Side-chain replacements in a minibinder against a PilZ domain-containing protein

The target is a PilZ domain-containing protein from Hoeflea.

Target sequence: MQPKKHALTQLGENRSPNRVYARRDTNCPVIVHVRKRNAEERIAVPSWMVNICEDGCLITSDYLPYKVEDVYIIIPGFGSKVHGLVKNQGKFTLNIKFSTLLPADIVDKVARIKTIAKT

Starting binder sequence: QSEEQKRLMAAFVEAFNRIHDFYKMAVKNAMKRGQSPHDFKMTKKEKAKHDALIAEFEAVFAKFPQ

Predicted complex (target, then binder):
Amino acid sequence: MQPKKHALTQLGENRSPNRVYARRDTNCPVIVHVRKRNAEERIAVPSWMVNICEDGCLITSDYLPYKVEDVYIIIPGFGSKVHGLVKNQGKFTLNIKFSTLLPADIVDKVARIKTIAKT
Amino acid sequence: QSEEQKRLMAAFVEAFNRIHDFYKMAVKNAMKRGQSPHDFKMTKKEKAKHDALIAEFEAVFAKFPQ
């Protein structure tokens, strides 16, 4: 079924010339264990995952610590915490590159969570 | 979507919301102490509660299929 009513409601655009993997949109609550630059301690920050692919994700949070260097992310449907390095940090965003590629089928399962939450 | 998946997602969201609500309170308390919402420390009591809520969340997380 393909309604033709308006423009695409999900804009999963793979427009970055540096991306290898297609980003899937999601709206998944996640707990992110952040480590700040020059710190040994991790802080568990409640956050939301906006999109994900095999090698990274975009995270948003209302109260991000400054100068985050790396993270461990608790992602539903994945059996262990996922480690990543911060590629870029905005005021409310973390662009993460995963240390190890995630299987595509796991990425797709995580992405489907937003369809449950968007009613 | 199965009935079990709905129950797991609801429990997951509920556990997350408890953490998020607590975190917001901890940030506000830190600001009353003159700390930044982006660079604060929880009190010992707050840290213990936050860790307990995280543990409850992780217990729900462990029930999701891989």

Every structure here, and every verdict on whether a change helps, harms or spares binding, is computed rather than measured.

What happens on changing the binder's phenylalanine 64 to leucine, in a loop that only grazes the target's Gly77? The mutant ranks higher and becomes the running best, so Leu64 is carried forward. The leucine makes no consistent contact with the target in this model, which leaves the gain unexplained.

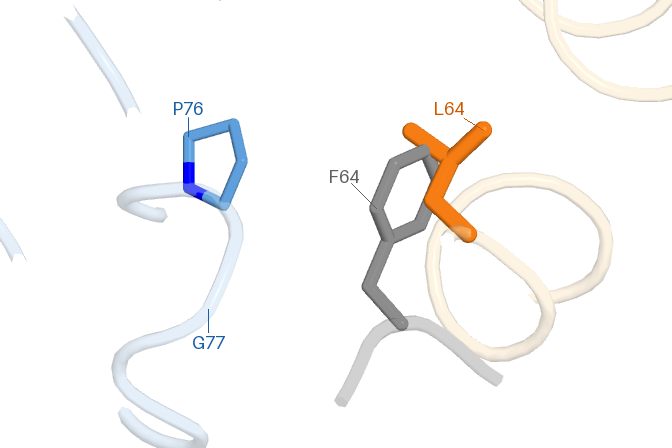
Phenylalanine 64 to leucine near target Pro76 and Gly77, with the old side chain gray, the new one orange and target residues blue. Here and below, any dashes link polar atoms that lie close in one sampled model; a bond that most other predictions lack is treated as absent in the text.

In the binder's first helix, Phe16 lies against target Pro29, Ile31, Pro46, Ser47 and Trp48. What comes of changing phenylalanine 16 to methionine? Predicted binding is far weaker than for the running best, and no reliable bound arrangement emerges. A flexible chain probably cannot cover this broad patch as a ring does.

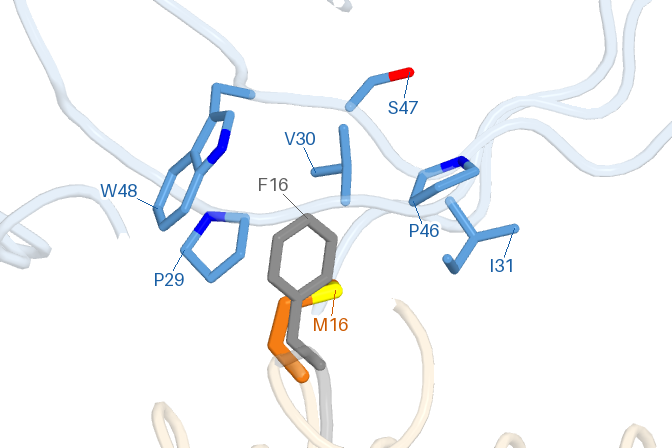
Phenylalanine 16 to methionine, with target Pro29, Ile31, Pro46 and Trp48.

How about lysine 24 to valine, where the first helix rests on the target's Tyr63? The ranking hardly moves, and the running best keeps its lysine. Valine only brushes Tyr63, suggesting that close contact from this position matters little.

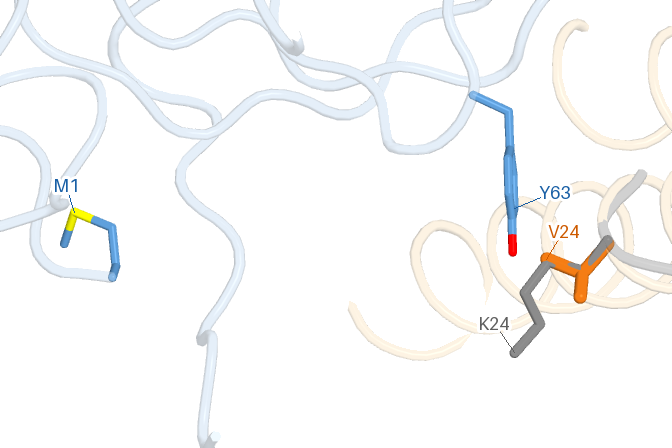
Lysine 24 to valine, with target Met1 and Tyr63.

Ile19, on the same helix, touches target Ile31 and Pro46. What does isoleucine 19 to tryptophan do? The modelled interaction gets much weaker. Tryptophan adds target Ala44 and Val45 to those contacts, but binder Phe16 leaves Ile31, and binder His38 and His50 lose hydrogen bonds to the target backbone. The bulky ring may push its neighbours out of place.

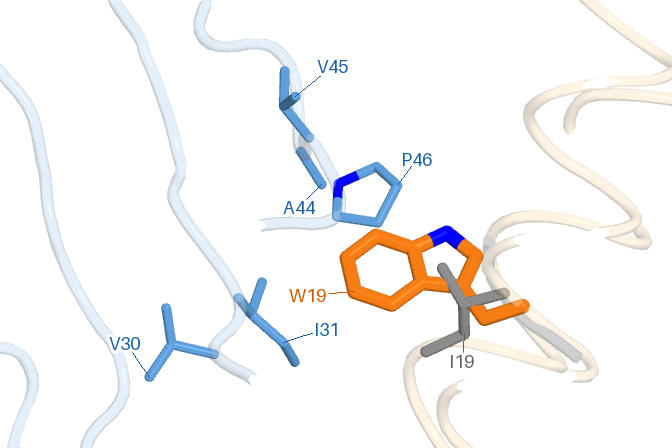
Isoleucine 19 to tryptophan, with target Ile31, Ala44, Val45 and Pro46.

Back at the target patch around Pro29 and Trp48, what follows from changing phenylalanine 16 to arginine? This mutant ranks far lower and cannot be placed on the target with any certainty. A charged group is probably a poor match for so nonpolar a surface.

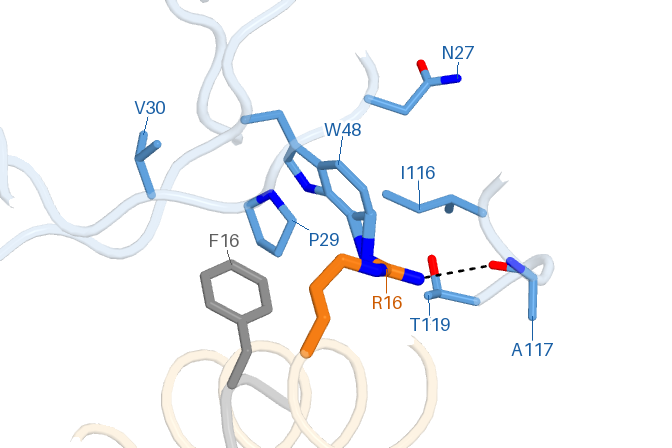
Phenylalanine 16 to arginine, with target residues including Pro29, Val30 and Trp48.

Val27 of the first helix sits against the target's Tyr63. How does valine 27 to threonine, which trades a methyl for a hydroxyl, fare? Predicted binding weakens sharply. Threonine still meets Tyr63, but binder His20 loses target Pro46 and Trp48, along with a hydrogen bond to target Asp62. Added polarity may alter how the helix settles.

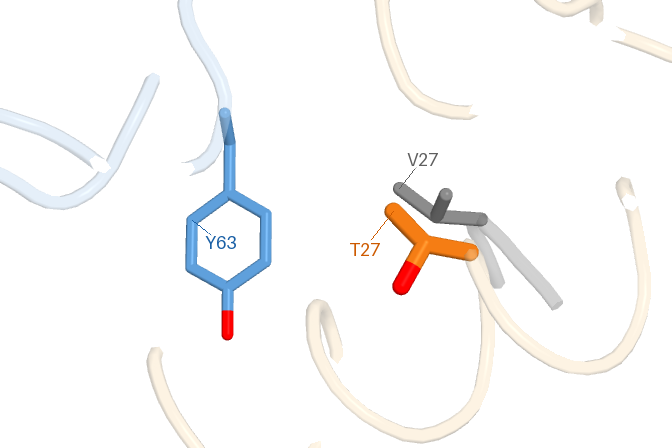
Valine 27 to threonine beside target Tyr63.

And valine 27 to asparagine, facing that same tyrosine? It falls far below the running best. Asparagine finds no lasting partner, and the hydrogen bonds from binder His20 to target Asp62 and from binder His38 to target Tyr66 disappear. An amide seems a poor substitute for valine's methyl groups against the ring.

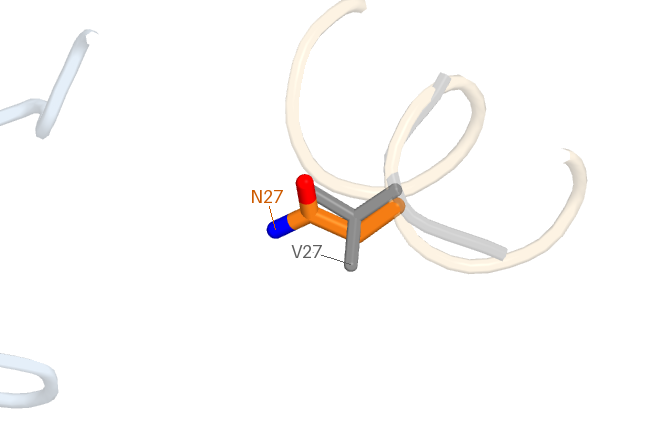
Valine 27 to asparagine, with the old binder laid onto the new pose and no target residue near enough to draw.

On the binder's second helix, Ile54 contacts target Ile31. Where does isoleucine 54 to methionine rank? Lower than the running best. Methionine keeps Ile31 and reaches target Ala44, while binder Phe16 and His50 also gain contacts. These additions do not account for the decline, though ordering a more flexible side chain may carry a cost.

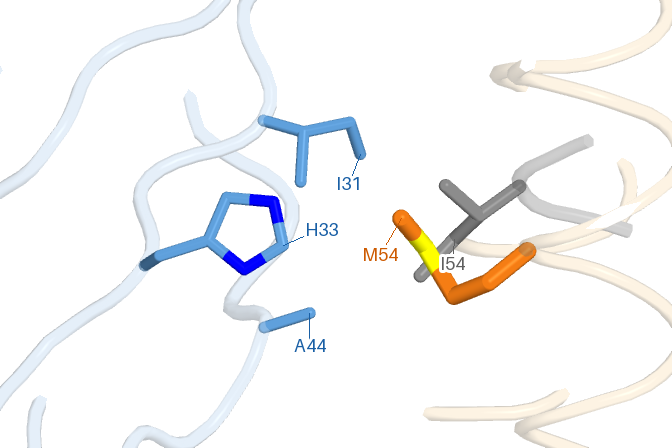
Isoleucine 54 to methionine, with target Ile31, His33 and Ala44.

What if the binder ring lying between target Pro29 and Trp48 gains a hydroxyl, through phenylalanine 16 to tyrosine? The modelled interaction gets weaker. Tyrosine retains target Pro29, Ile31 and Pro46, reaches Ala117 and hydrogen-bonds to the backbone of Ser47, but lets go of Trp48. Binder Asn17 and Asp21 engage target Lys118, while binder His20 loses its partners. Accommodating the hydroxyl probably shifts the helix.

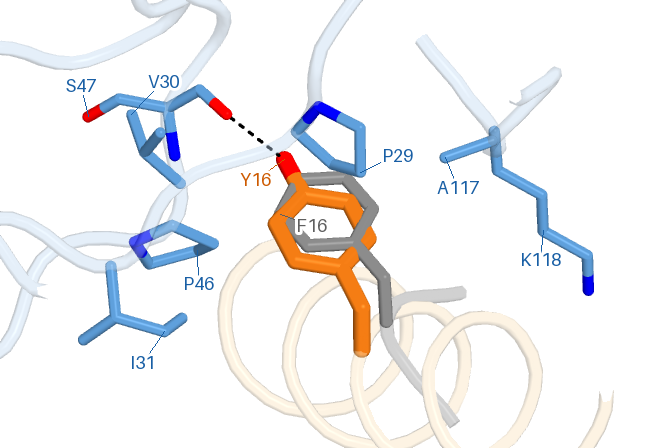
Phenylalanine 16 to tyrosine, with target Pro29, Ile31, Pro46, Ser47 and Ala117.

What does one extra carbon do at the contact with target Tyr63, in valine 27 to isoleucine? The mutant ranks far lower, and its position on the target becomes uncertain. Since both side chains are nonpolar, shape appears to matter here as well as chemistry.

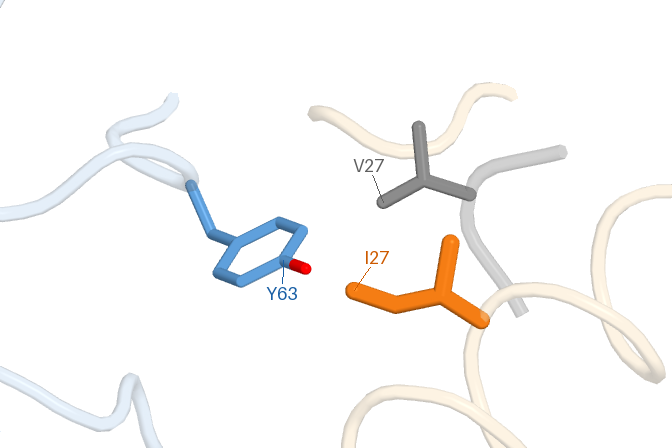
Valine 27 to isoleucine beside target Tyr63.

How does the target's Pro29, Ile31 and Trp48 patch respond to phenylalanine 16 to aspartate? Predicted binding is much weaker. Aspartate holds only Pro29, and binder His20 parts from target Trp48 and Asp62, although binder Phe12 and Glu58 pick up contacts elsewhere. A short, charged side chain presumably leaves most of the patch uncovered.

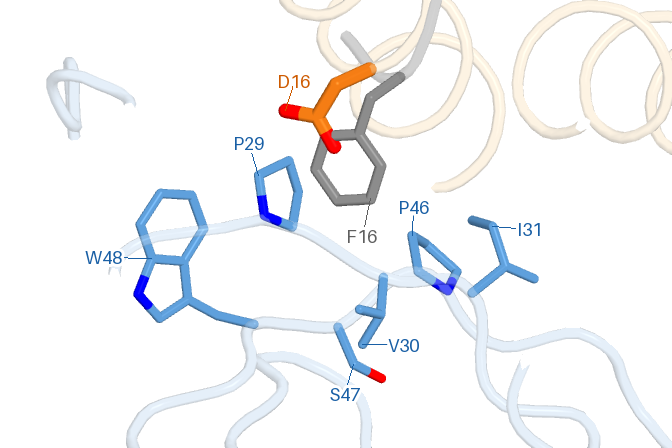
Phenylalanine 16 to aspartate, with target Pro29, Ile31, Pro46 and Trp48.

What about shortening the side chain that meets target Tyr63, with valine 27 to alanine? The modelled interaction weakens greatly. Alanine has no stable contact, and binder His38 loses its hydrogen bonds to the backbone of target Leu64 and Tyr66. Binder His20 now touches Tyr63, but apparently cannot make up for the missing methyl groups.

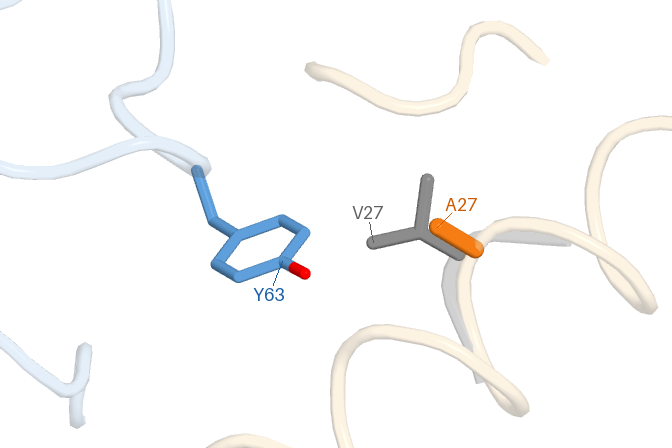
Valine 27 to alanine beside target Tyr63.

Over target Ile31 and Pro46, what is the effect of isoleucine 19 to phenylalanine? It ranks lower. The ring keeps both contacts and adds target Ala44, yet binder Phe16 loses Ile31, and binder His20 and His38 give up hydrogen bonds. Crowding is the likely cause, in a milder form than with tryptophan.

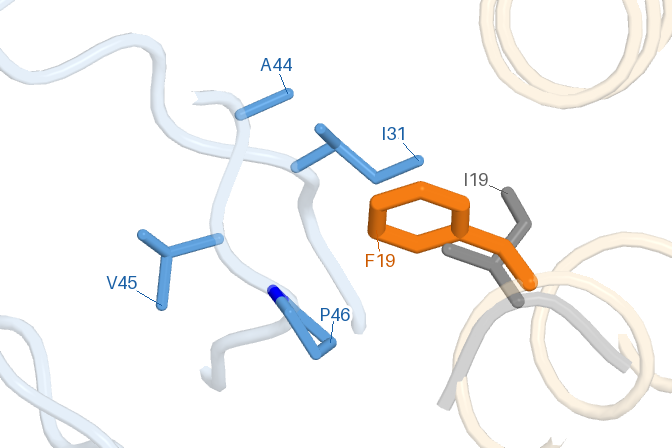
Isoleucine 19 to phenylalanine, with target Ile31, Ala44, Val45 and Pro46.

And isoleucine 19 to lysine, against those same target residues? Predicted binding drops steeply, with no dependable model of the complex. Burying a charge against isoleucine and proline is probably too costly.

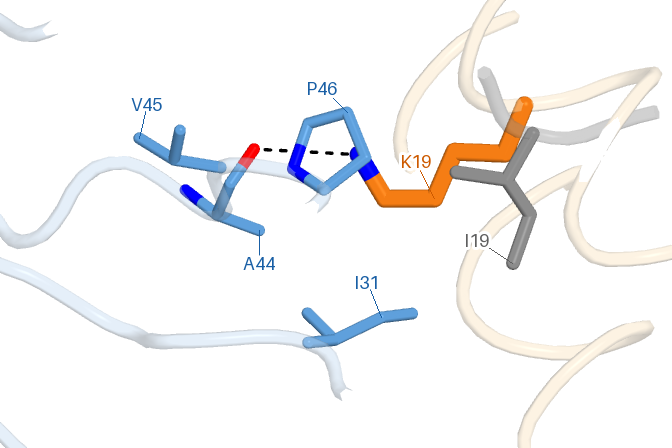
Isoleucine 19 to lysine, with target Ile31, Ala44, Val45 and Pro46.

Phe57, in the binder's second helix, leans on target Ile31. What results from phenylalanine 57 to leucine? The modelled interaction gets stronger, and this mutant, carrying Leu57 and Leu64, becomes the running best. Leucine touches both Ile31 and Ile74 of the target. Binder Met9 gains target Pro76 and binder Phe12 gains Ile74 and Pro76, although the hydrogen bond from binder His20 to target Asp62 goes. The smaller side chain may let both helices settle closer.

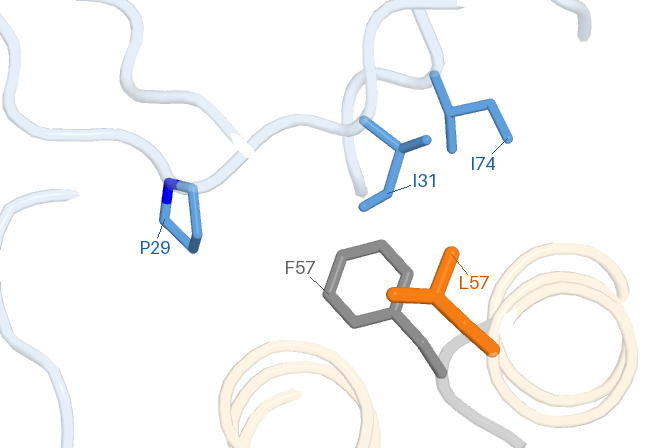
Phenylalanine 57 to leucine, with target Pro29, Ile31 and Ile74.

In the loop between the binder's helices, Pro37 just skims target Tyr63. How does proline 37 to valine compare? It ranks about level with the running best and is not kept. Valine sits more fully against Tyr63, but that contact seems to bring little net benefit.

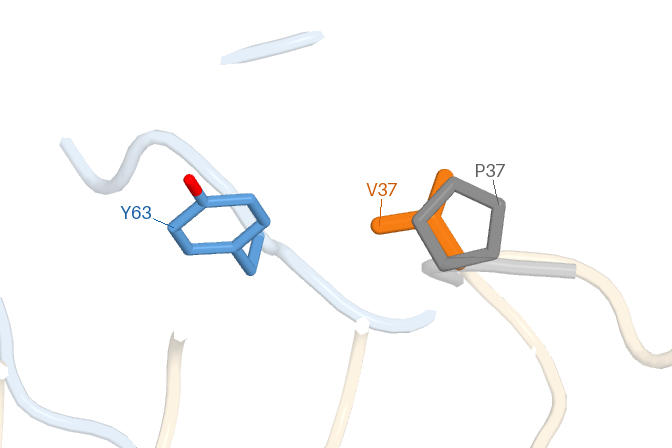
Proline 37 to valine beside target Tyr63.

What happens when the binder's valine on target Tyr63 gives way to a ring, in valine 27 to tyrosine? Predicted binding is weaker. The tyrosine still touches Tyr63, while binder His50 exchanges its hydrogen bond to the backbone of target Ala44 for simple packing. The larger residue may change how the binder sits.

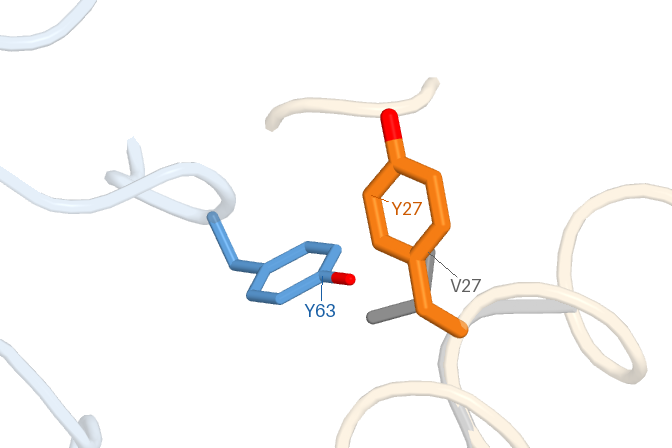
Valine 27 to tyrosine beside target Tyr63.

The best design overall combines phenylalanine 64 to leucine with phenylalanine 57 to leucine. It ranks far above the start, and its interface is predicted with confidence.

Final binder sequence: QSEEQKRLMAAFVEAFNRIHDFYKMAVKNAMKRGQSPHDFKMTKKEKAKHDALIAELEAVFAKLPQ

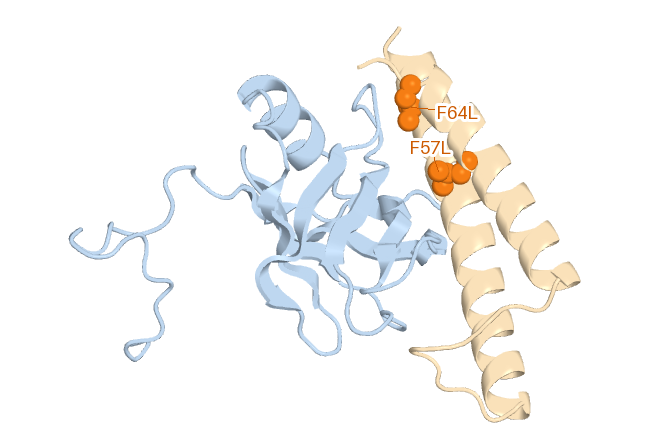
The final complex, with the target pale blue, the binder pale orange and the changed side chains, Leu57 and Leu64, as orange spheres.

So what does this target want from a binder? The predictions favor closely fitted nonpolar side chains along the first helix: phenylalanine at 16 across target Pro29, Ile31, Pro46 and Trp48, isoleucine at 19 over Ile31 and Pro46, and valine at 27 against Tyr63. They prefer leucine to phenylalanine at binder position 57, against target Ile31 and Ile74, and at 64, which touches target Pro76 in the final model. Hydrogen bonds from binder His38 and His50 to the target backbone accompany this packing, though neither residue is tested directly, and binder positions 24 and 37 tolerate valine.

The predictions disfavor charge at binder positions 16 and 19, methionine or tyrosine at 16, large rings at 19, methionine at 54, and smaller, larger or more polar residues at 27. They appear to reward a side chain that fits without displacing its neighbours more than one that simply touches more of the target.